Shaping a minibinder against a Methanopyrus zinc-ribbon protein

A surface that mixes arginines with prolines and aromatic rings poses two chemical problems at once. Charged and polar groups need new partners when they lose contact with water, while rings need neighbors of a complementary shape. Such a site lay on this target, a predicted Zn-ribbon-containing RNA-binding protein from Methanopyrus, whose sequence here may represent a single domain.

Target sequence: MTEAGRIERADYAVCSACGGPIAPGERAVSHPCPKCGEVVITRCQKCRRLGNRYQCPNCGFIGP

Starting binder, 93 residues: QGLFGYGISEEELERAAEVIEKYVDKEEARELIEQLANAKDYREAKEFFIEVAEKAGNKRAKEILEGLLSDDDEYPSDLALAIITLVIFLRQQ

None of these binders was made or assayed, and all structures and binding effects were computed. Each variant was built on the best design so far, called the reference, and compared with it. Target residues are labelled as such, and all others belong to the binder.

Variant 1. D73E+F89V left predicted affinity about the same. In a binder loop, D73 had rested against target R27 and formed a salt bridge with it. The longer E73 paired with target R49 instead, and the binder shifted. In helix 5, F89 had only grazed target P34, and V89 made no lasting contact. Elsewhere, Y75 gained packing on target Q45 while Y23 lost its hold on target I62. These exchanges may have cancelled out, and the starting design remained the reference.

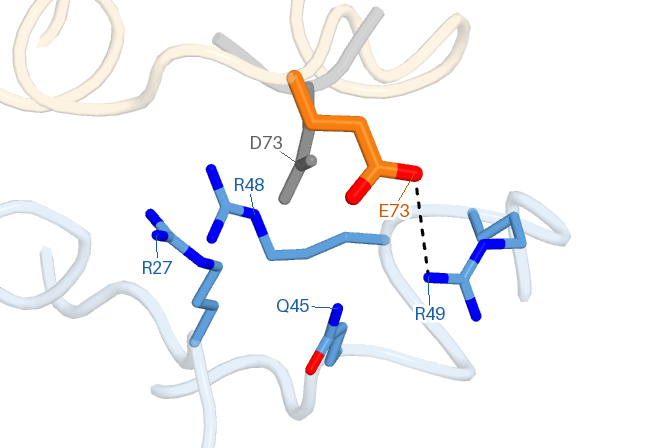
D73E is shown with the old side chain in gray, the new one in orange, and target R27, Q45, R48 and R49 in blue. Here and below, any dashes link polar atoms that lie close in one sampled model; the discussion ignores those that don't recur across predictions.

Variant 2. With R60Q+I64V, the modelled interface deteriorated. Both positions lay in helix 4, where R60 had brushed target C36 and G37, and I64 had packed against target H31 and P32. The variant could not be placed reliably, so its contacts were unknown. Valine may have filled the space less well than isoleucine, but the two mutations were not separated.

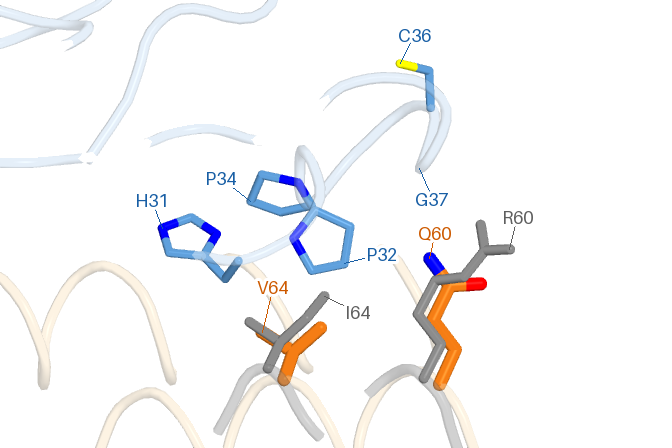
R60Q+I64V is shown with target H31, P32, P34, C36 and G37.

Variant 3. D78N+L81A brought a predicted loss. From helix 5, D78 had formed salt bridges with target R43 and R48, while L81 lay against target P34 and P64. No dependable binding geometry emerged. Asparagine keeps roughly the shape of aspartate without its charge, and alanine lacks most of leucine's surface, so either change could have been costly.

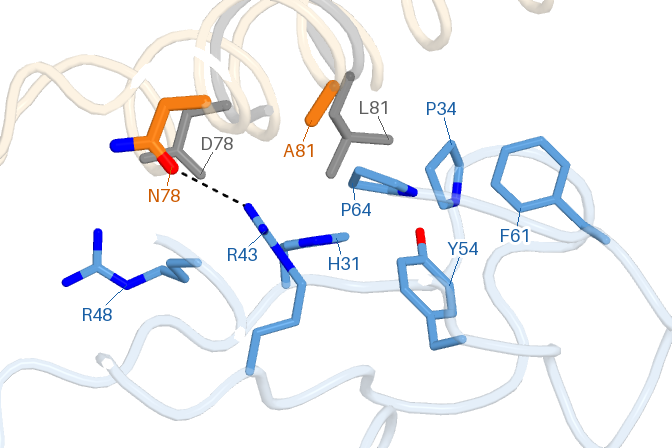
D78N+L81A appears among target residues including P34, R43, R48 and P64.

Variant 4. D73E+A80L made no appreciable difference to predicted affinity. E73 still leaned on target R27 but lost the salt bridge. In helix 5, L80 just reached target P64, where alanine had had no regular partner. Again Y75 gained contact with target Q45 and Y23 let go of target I62. Neither mutation was kept.

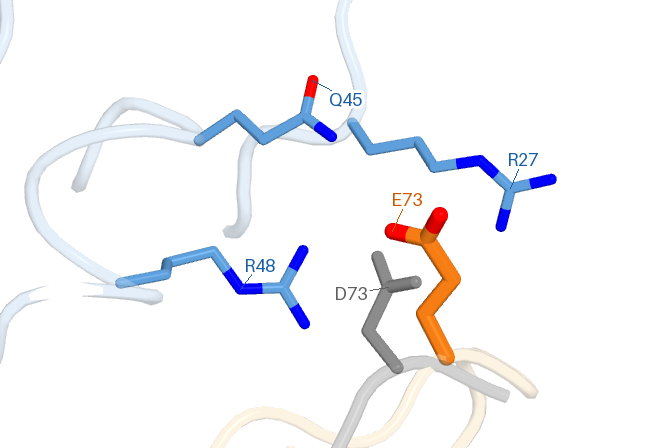
D73E is drawn beside target R27, Q45 and R48.

Variant 5. Y23M+L81W was predicted to destabilize the complex. Y23, in helix 1, had packed against target F61 and I62 and hydrogen-bonded to the latter's backbone. Methionine has neither ring nor hydroxyl, and tryptophan may have been too bulky for leucine's place beside target P34 and P64. With the variant's placement uncertain, neither explanation could be checked.

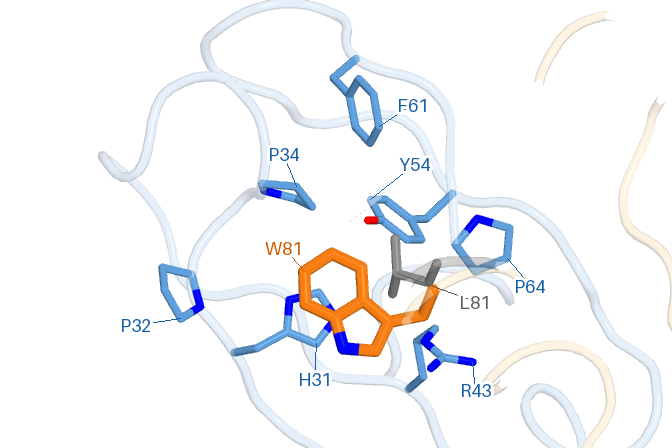
L81W is shown with nearby target residues, including H31, P34, Y54 and P64.

Variant 6. Predicted affinity rose with L68I+Q92N. In helix 4, I68 packed against target H31 as leucine had, while in helix 5, N92 gave up glutamine's faint contact with target K35. Y75 added packing on target Q45. Isoleucine branches closer to the backbone and may have adjusted the fit, but these small differences did not clearly explain the gain. This variant became the reference.

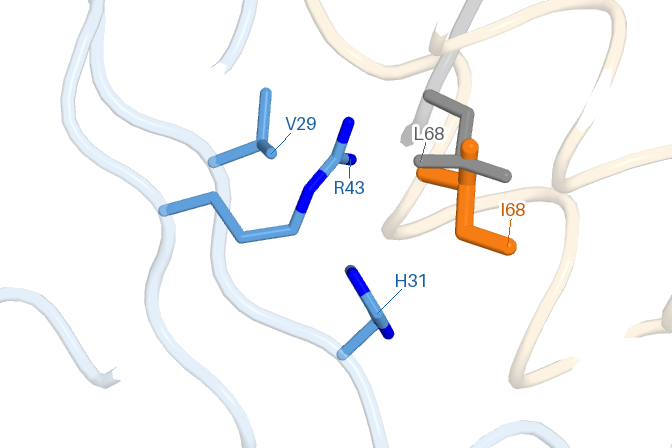
L68I is drawn with target V29, H31 and R43.

Variant 7. I68Y+D71R+D73Y caused a large predicted loss. In the reference, loop residues D71 and D73 each formed salt bridges with target R27 and R48, and D73 also hydrogen-bonded to target Q45. The variant had no trustworthy placement. Removing both acids and facing arginines with another arginine probably turned attraction into repulsion, although tyrosine at 68 might also have crowded target H31.

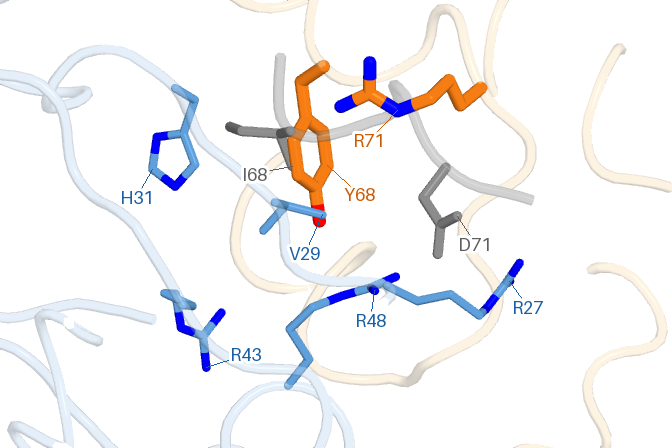
I68Y+D71R is shown with target R27, V29, H31, R43 and R48.

Variant 8. The modelled interface deteriorated with I64Y+I68N. I64 had touched target P32 and P34. Y64 kept the first contact and added hydrogen bonds to target H31 and the backbone of target P32, while N68 stayed against the histidine. The binder shifted, giving S77 and L81 new packing but pulling Y23 off target I62, G63 and P64. The added hydrogen bonds apparently did not repay what was lost.

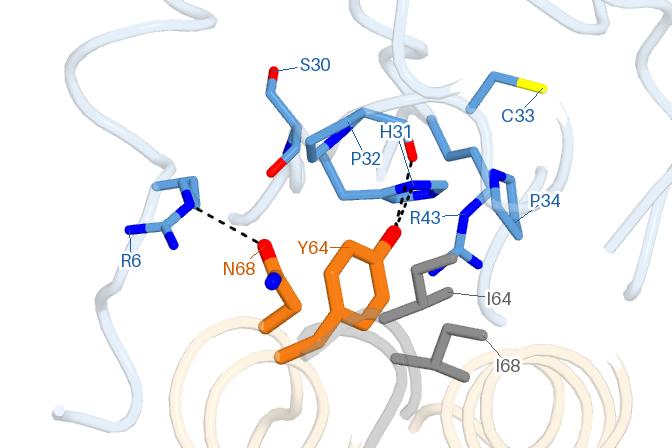
I64Y+I68N appears with target residues including H31, P32 and P34.

Variant 9. With Y23F+D73P, predicted affinity fell sharply. Y23 had lain along target I62, G63 and P64, and phenylalanine removed only its hydroxyl. Proline at 73 removed the carboxylate that had engaged target R27, Q45 and R48, and would also restrict the loop backbone. That was the more drastic chemical change, but no reliable complex was obtained, and the blame could not be assigned.

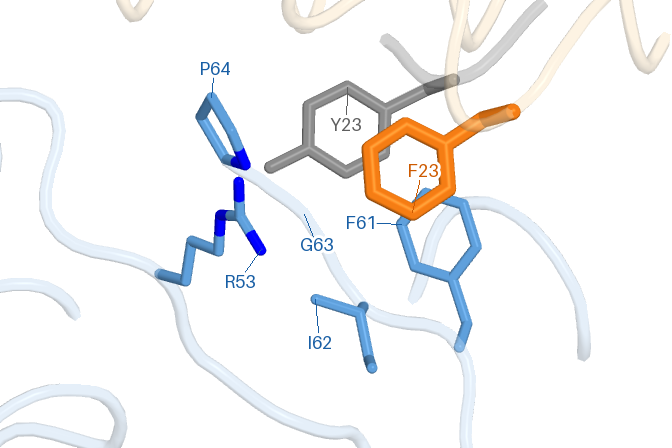
Y23F is drawn beside target R53, F61, I62, G63 and P64.

Variant 10. I64K+D73A was predicted to destabilize the complex. Neither new residue held a lasting contact, so position 64 lost target P32 and P34, and position 73 lost its salt bridges and hydrogen bond. The binder moved, and helix 1 contacts from V19 and Y23 dropped away. E74 now paired with target R27 and D72 made a backbone hydrogen bond with target R48, but these substitutes seemed insufficient.

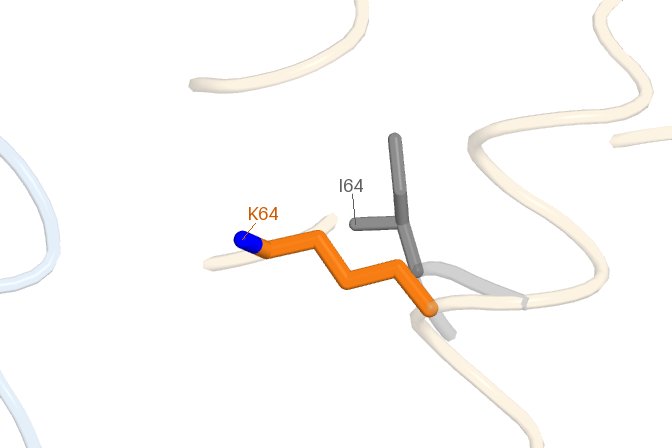
I64K is shown with the old binder laid onto the new pose and no target residue near enough to draw.

Variant 11. I64L+I88E produced a steep fall in predicted affinity. L64 kept target P32 but lost target P34. In helix 5, I88 had packed against target K35, whereas E88 only skimmed target P34 and formed no salt bridge with the lysine. Y23 and R60 lost contacts too. An unpaired charge at a nonpolar packing position was a plausible cause, though the change at 64 may have contributed.

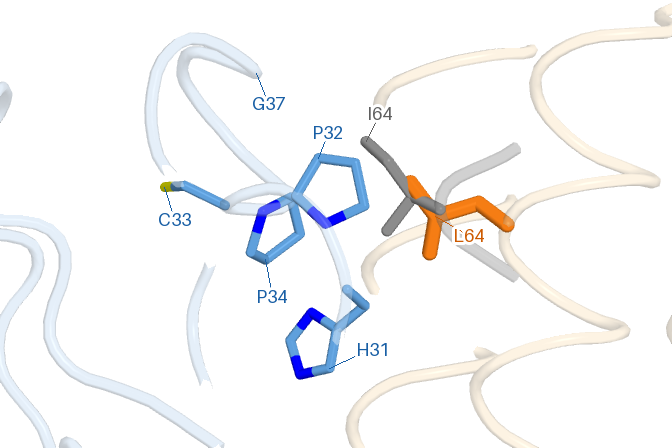
I64L is shown with target H31, P32, C33, P34 and G37.

Variant 12. The modelled interface improved with D71T+L81N. T71 gave up aspartate's salt bridges but packed against target R27 and hydrogen-bonded to target R48. L81 had rested on target P34, R43 and P64; N81 kept the last of these and hydrogen-bonded to target H31 and Y54. I64 and D73 gained packing, while V19 and Y23 lost some. Histidine and tyrosine carry polar groups that leucine cannot satisfy, which may explain why asparagine suited this spot. Both mutations entered the reference, their separate effects unknown.

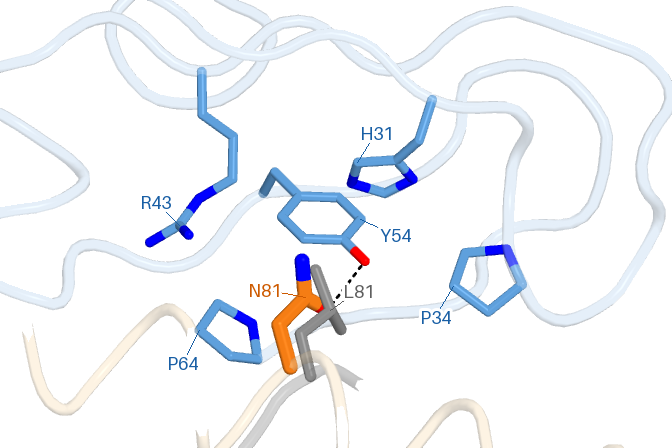
L81N is drawn among target H31, P34, R43, Y54 and P64.

Variant 13. N81V+T85Y gave a predicted loss. V81 touched target H31 and P64 but could not make asparagine's hydrogen bonds. One helical turn away, T85 had grazed target P34, and Y85 now packed against target H31 and P34 and bonded to the backbone of target P32. Meanwhile E63 and I64 lost packing. The missing bonds at 81, or competition between the new ring and helix 4, could have accounted for the result.

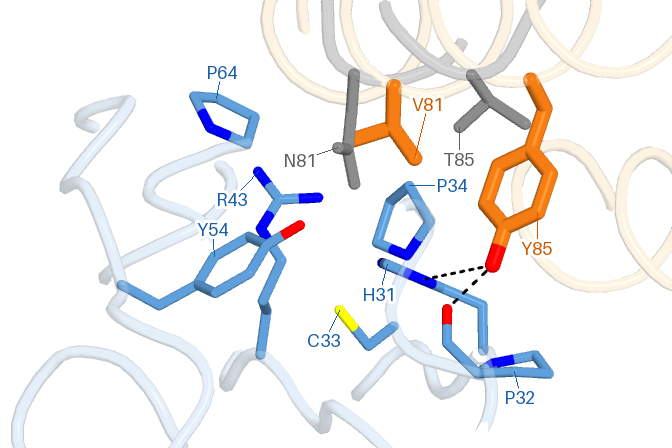
N81V+T85Y appears with target residues including H31, P32, P34, Y54 and P64.

Variant 14. F49L+G67M was predicted to stabilize the complex. Position 49, in helix 3, had no persistent target contact before or after. In helix 4, G67 had only brushed target V29, S30 and H31, whereas M67 packed against the histidine. T85 gained contact with target P34, while E63, I64 and T71 lost some packing. The flexible methionine plausibly filled space that glycine left empty, though an indirect effect of F49L remained possible. Both were carried forward.

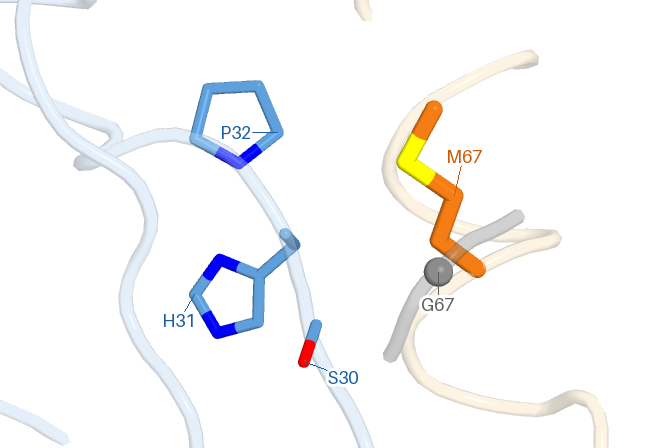
G67M is shown beside target S30, H31 and P32.

Variant 15. Predicted affinity fell with R60F+I64T+S77Y. F60 packed against target P32 more fully than arginine had, but T64 lost target H31. In helix 5, S77 had hydrogen-bonded to target R43 and the backbone of target R48. Y77 lay against target L50 and G51 instead, and neighboring D78 lost its salt bridge to target R43. The ring may have disrupted a polar network into which serine fitted.

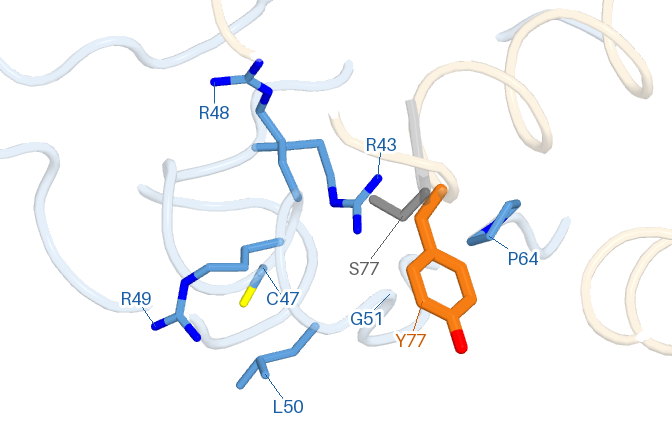
S77Y is drawn with target residues including R43, R48, L50 and G51.

Variant 16. With D73Y+S77Q, the modelled interface deteriorated markedly. Y73 stayed against target R27 and made a backbone hydrogen bond with target R48, but the salt bridges to both were gone. Q77 touched target G51 and reproduced neither of serine's hydrogen bonds. Glutamine is polar too, so its length was probably the difficulty, compounded by the lost charge at 73.

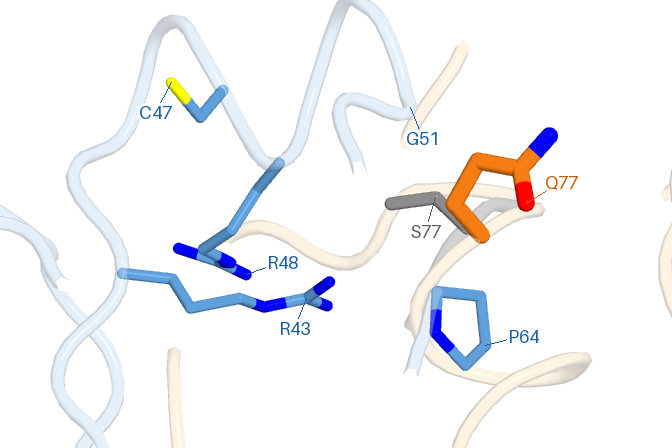
S77Q is shown with target R43, C47, R48, G51 and P64.

Variant 17. R60Y+A80Q led to a predicted loss. Position 60 remained only marginally in touch with target P32, as did position 80 with target P64. Elsewhere, I64 lost its packing against target H31. The larger glutamine and the new ring added no contacts, but the interface offered little further explanation.

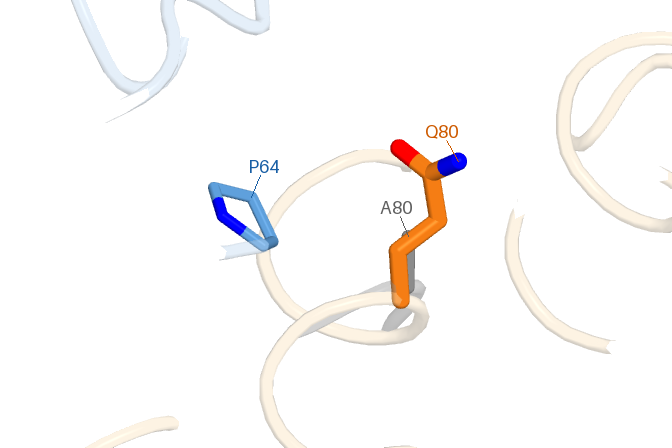
A80Q is drawn next to target P64.

Variant 18. Y75Q+A80T+I88V yielded a predicted gain. In the loop, Q75 kept tyrosine's packing against target R48 and R49 but lost its contacts with target Q45. T80, like alanine, scarcely reached target P64. V88 retained target P34 and F61 and added target K35. V19 gained packing on target F61, and T71 on target R27 and R48, while I64 lost target H31 and D73 its salt bridge to target R27. Smaller side chains at 75 and 88 may have let the surfaces settle together, but no mutation was isolated. All three were kept.

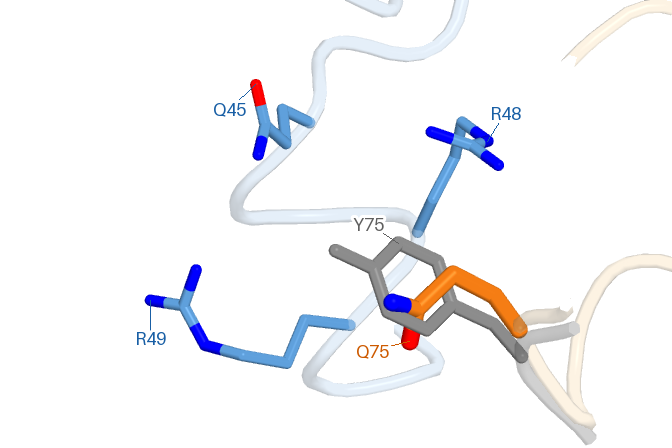
Y75Q is shown with target Q45, R48 and R49.

Variant 18 was the best design overall. It carried F49L+G67M+L68I+D71T+Y75Q+A80T+L81N+I88V+Q92N and showed a large predicted gain over the start, with a confidently modelled interface.

Final binder: QGLFGYGISEEELERAAEVIEKYVDKEEARELIEQLANAKDYREAKEFLIEVAEKAGNKRAKEILEMILSTDDEQPSDLTNAIITLVVFLRNQ

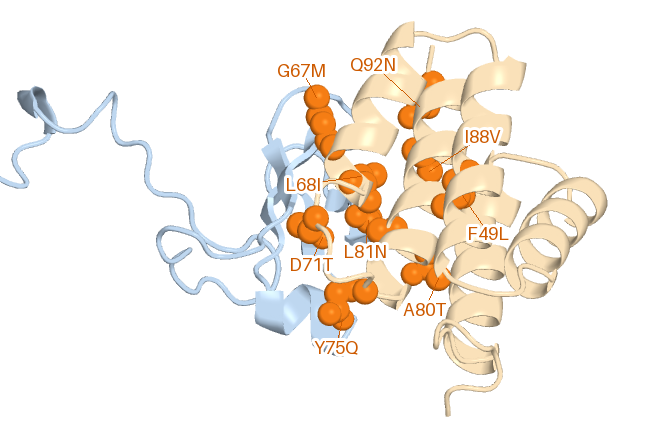
The whole final complex is shown with the target in pale blue, the binder in pale orange, and side chains that differ from the start as orange spheres.

Opposite the target's arginines, the predictions favored acids supported by small hydrogen-bonding residues. In the final model, D72 paired with target R27, D73 with target R48, and D78 with target R43 and R48, while T71 and S77 supplied hydrogen bonds. Not every acid was needed, since threonine served at 71. At 73, glutamate was tolerated, but every variant lacking an acid there fared worse.

Along the target's rings, the predictions favored mostly aliphatic packing: I64 on target P32, M67 and I68 on target H31, and V19, I84 and V88 around target F61. Within this patch they favored a compact polar residue, N81, hydrogen-bonded to target H31.

The changes to avoid, on these predictions, were replacing I64, enlarging S77, removing the charge at 73 or 78, and placing a positive charge at 71 or a negative one at 88. Each was seen only alongside other mutations, so the overall pattern is firmer than any single rule: acids and short polar groups facing the arginines, and closely fitted nonpolar side chains over the rings, with a hydrogen-bond partner for the target's histidine.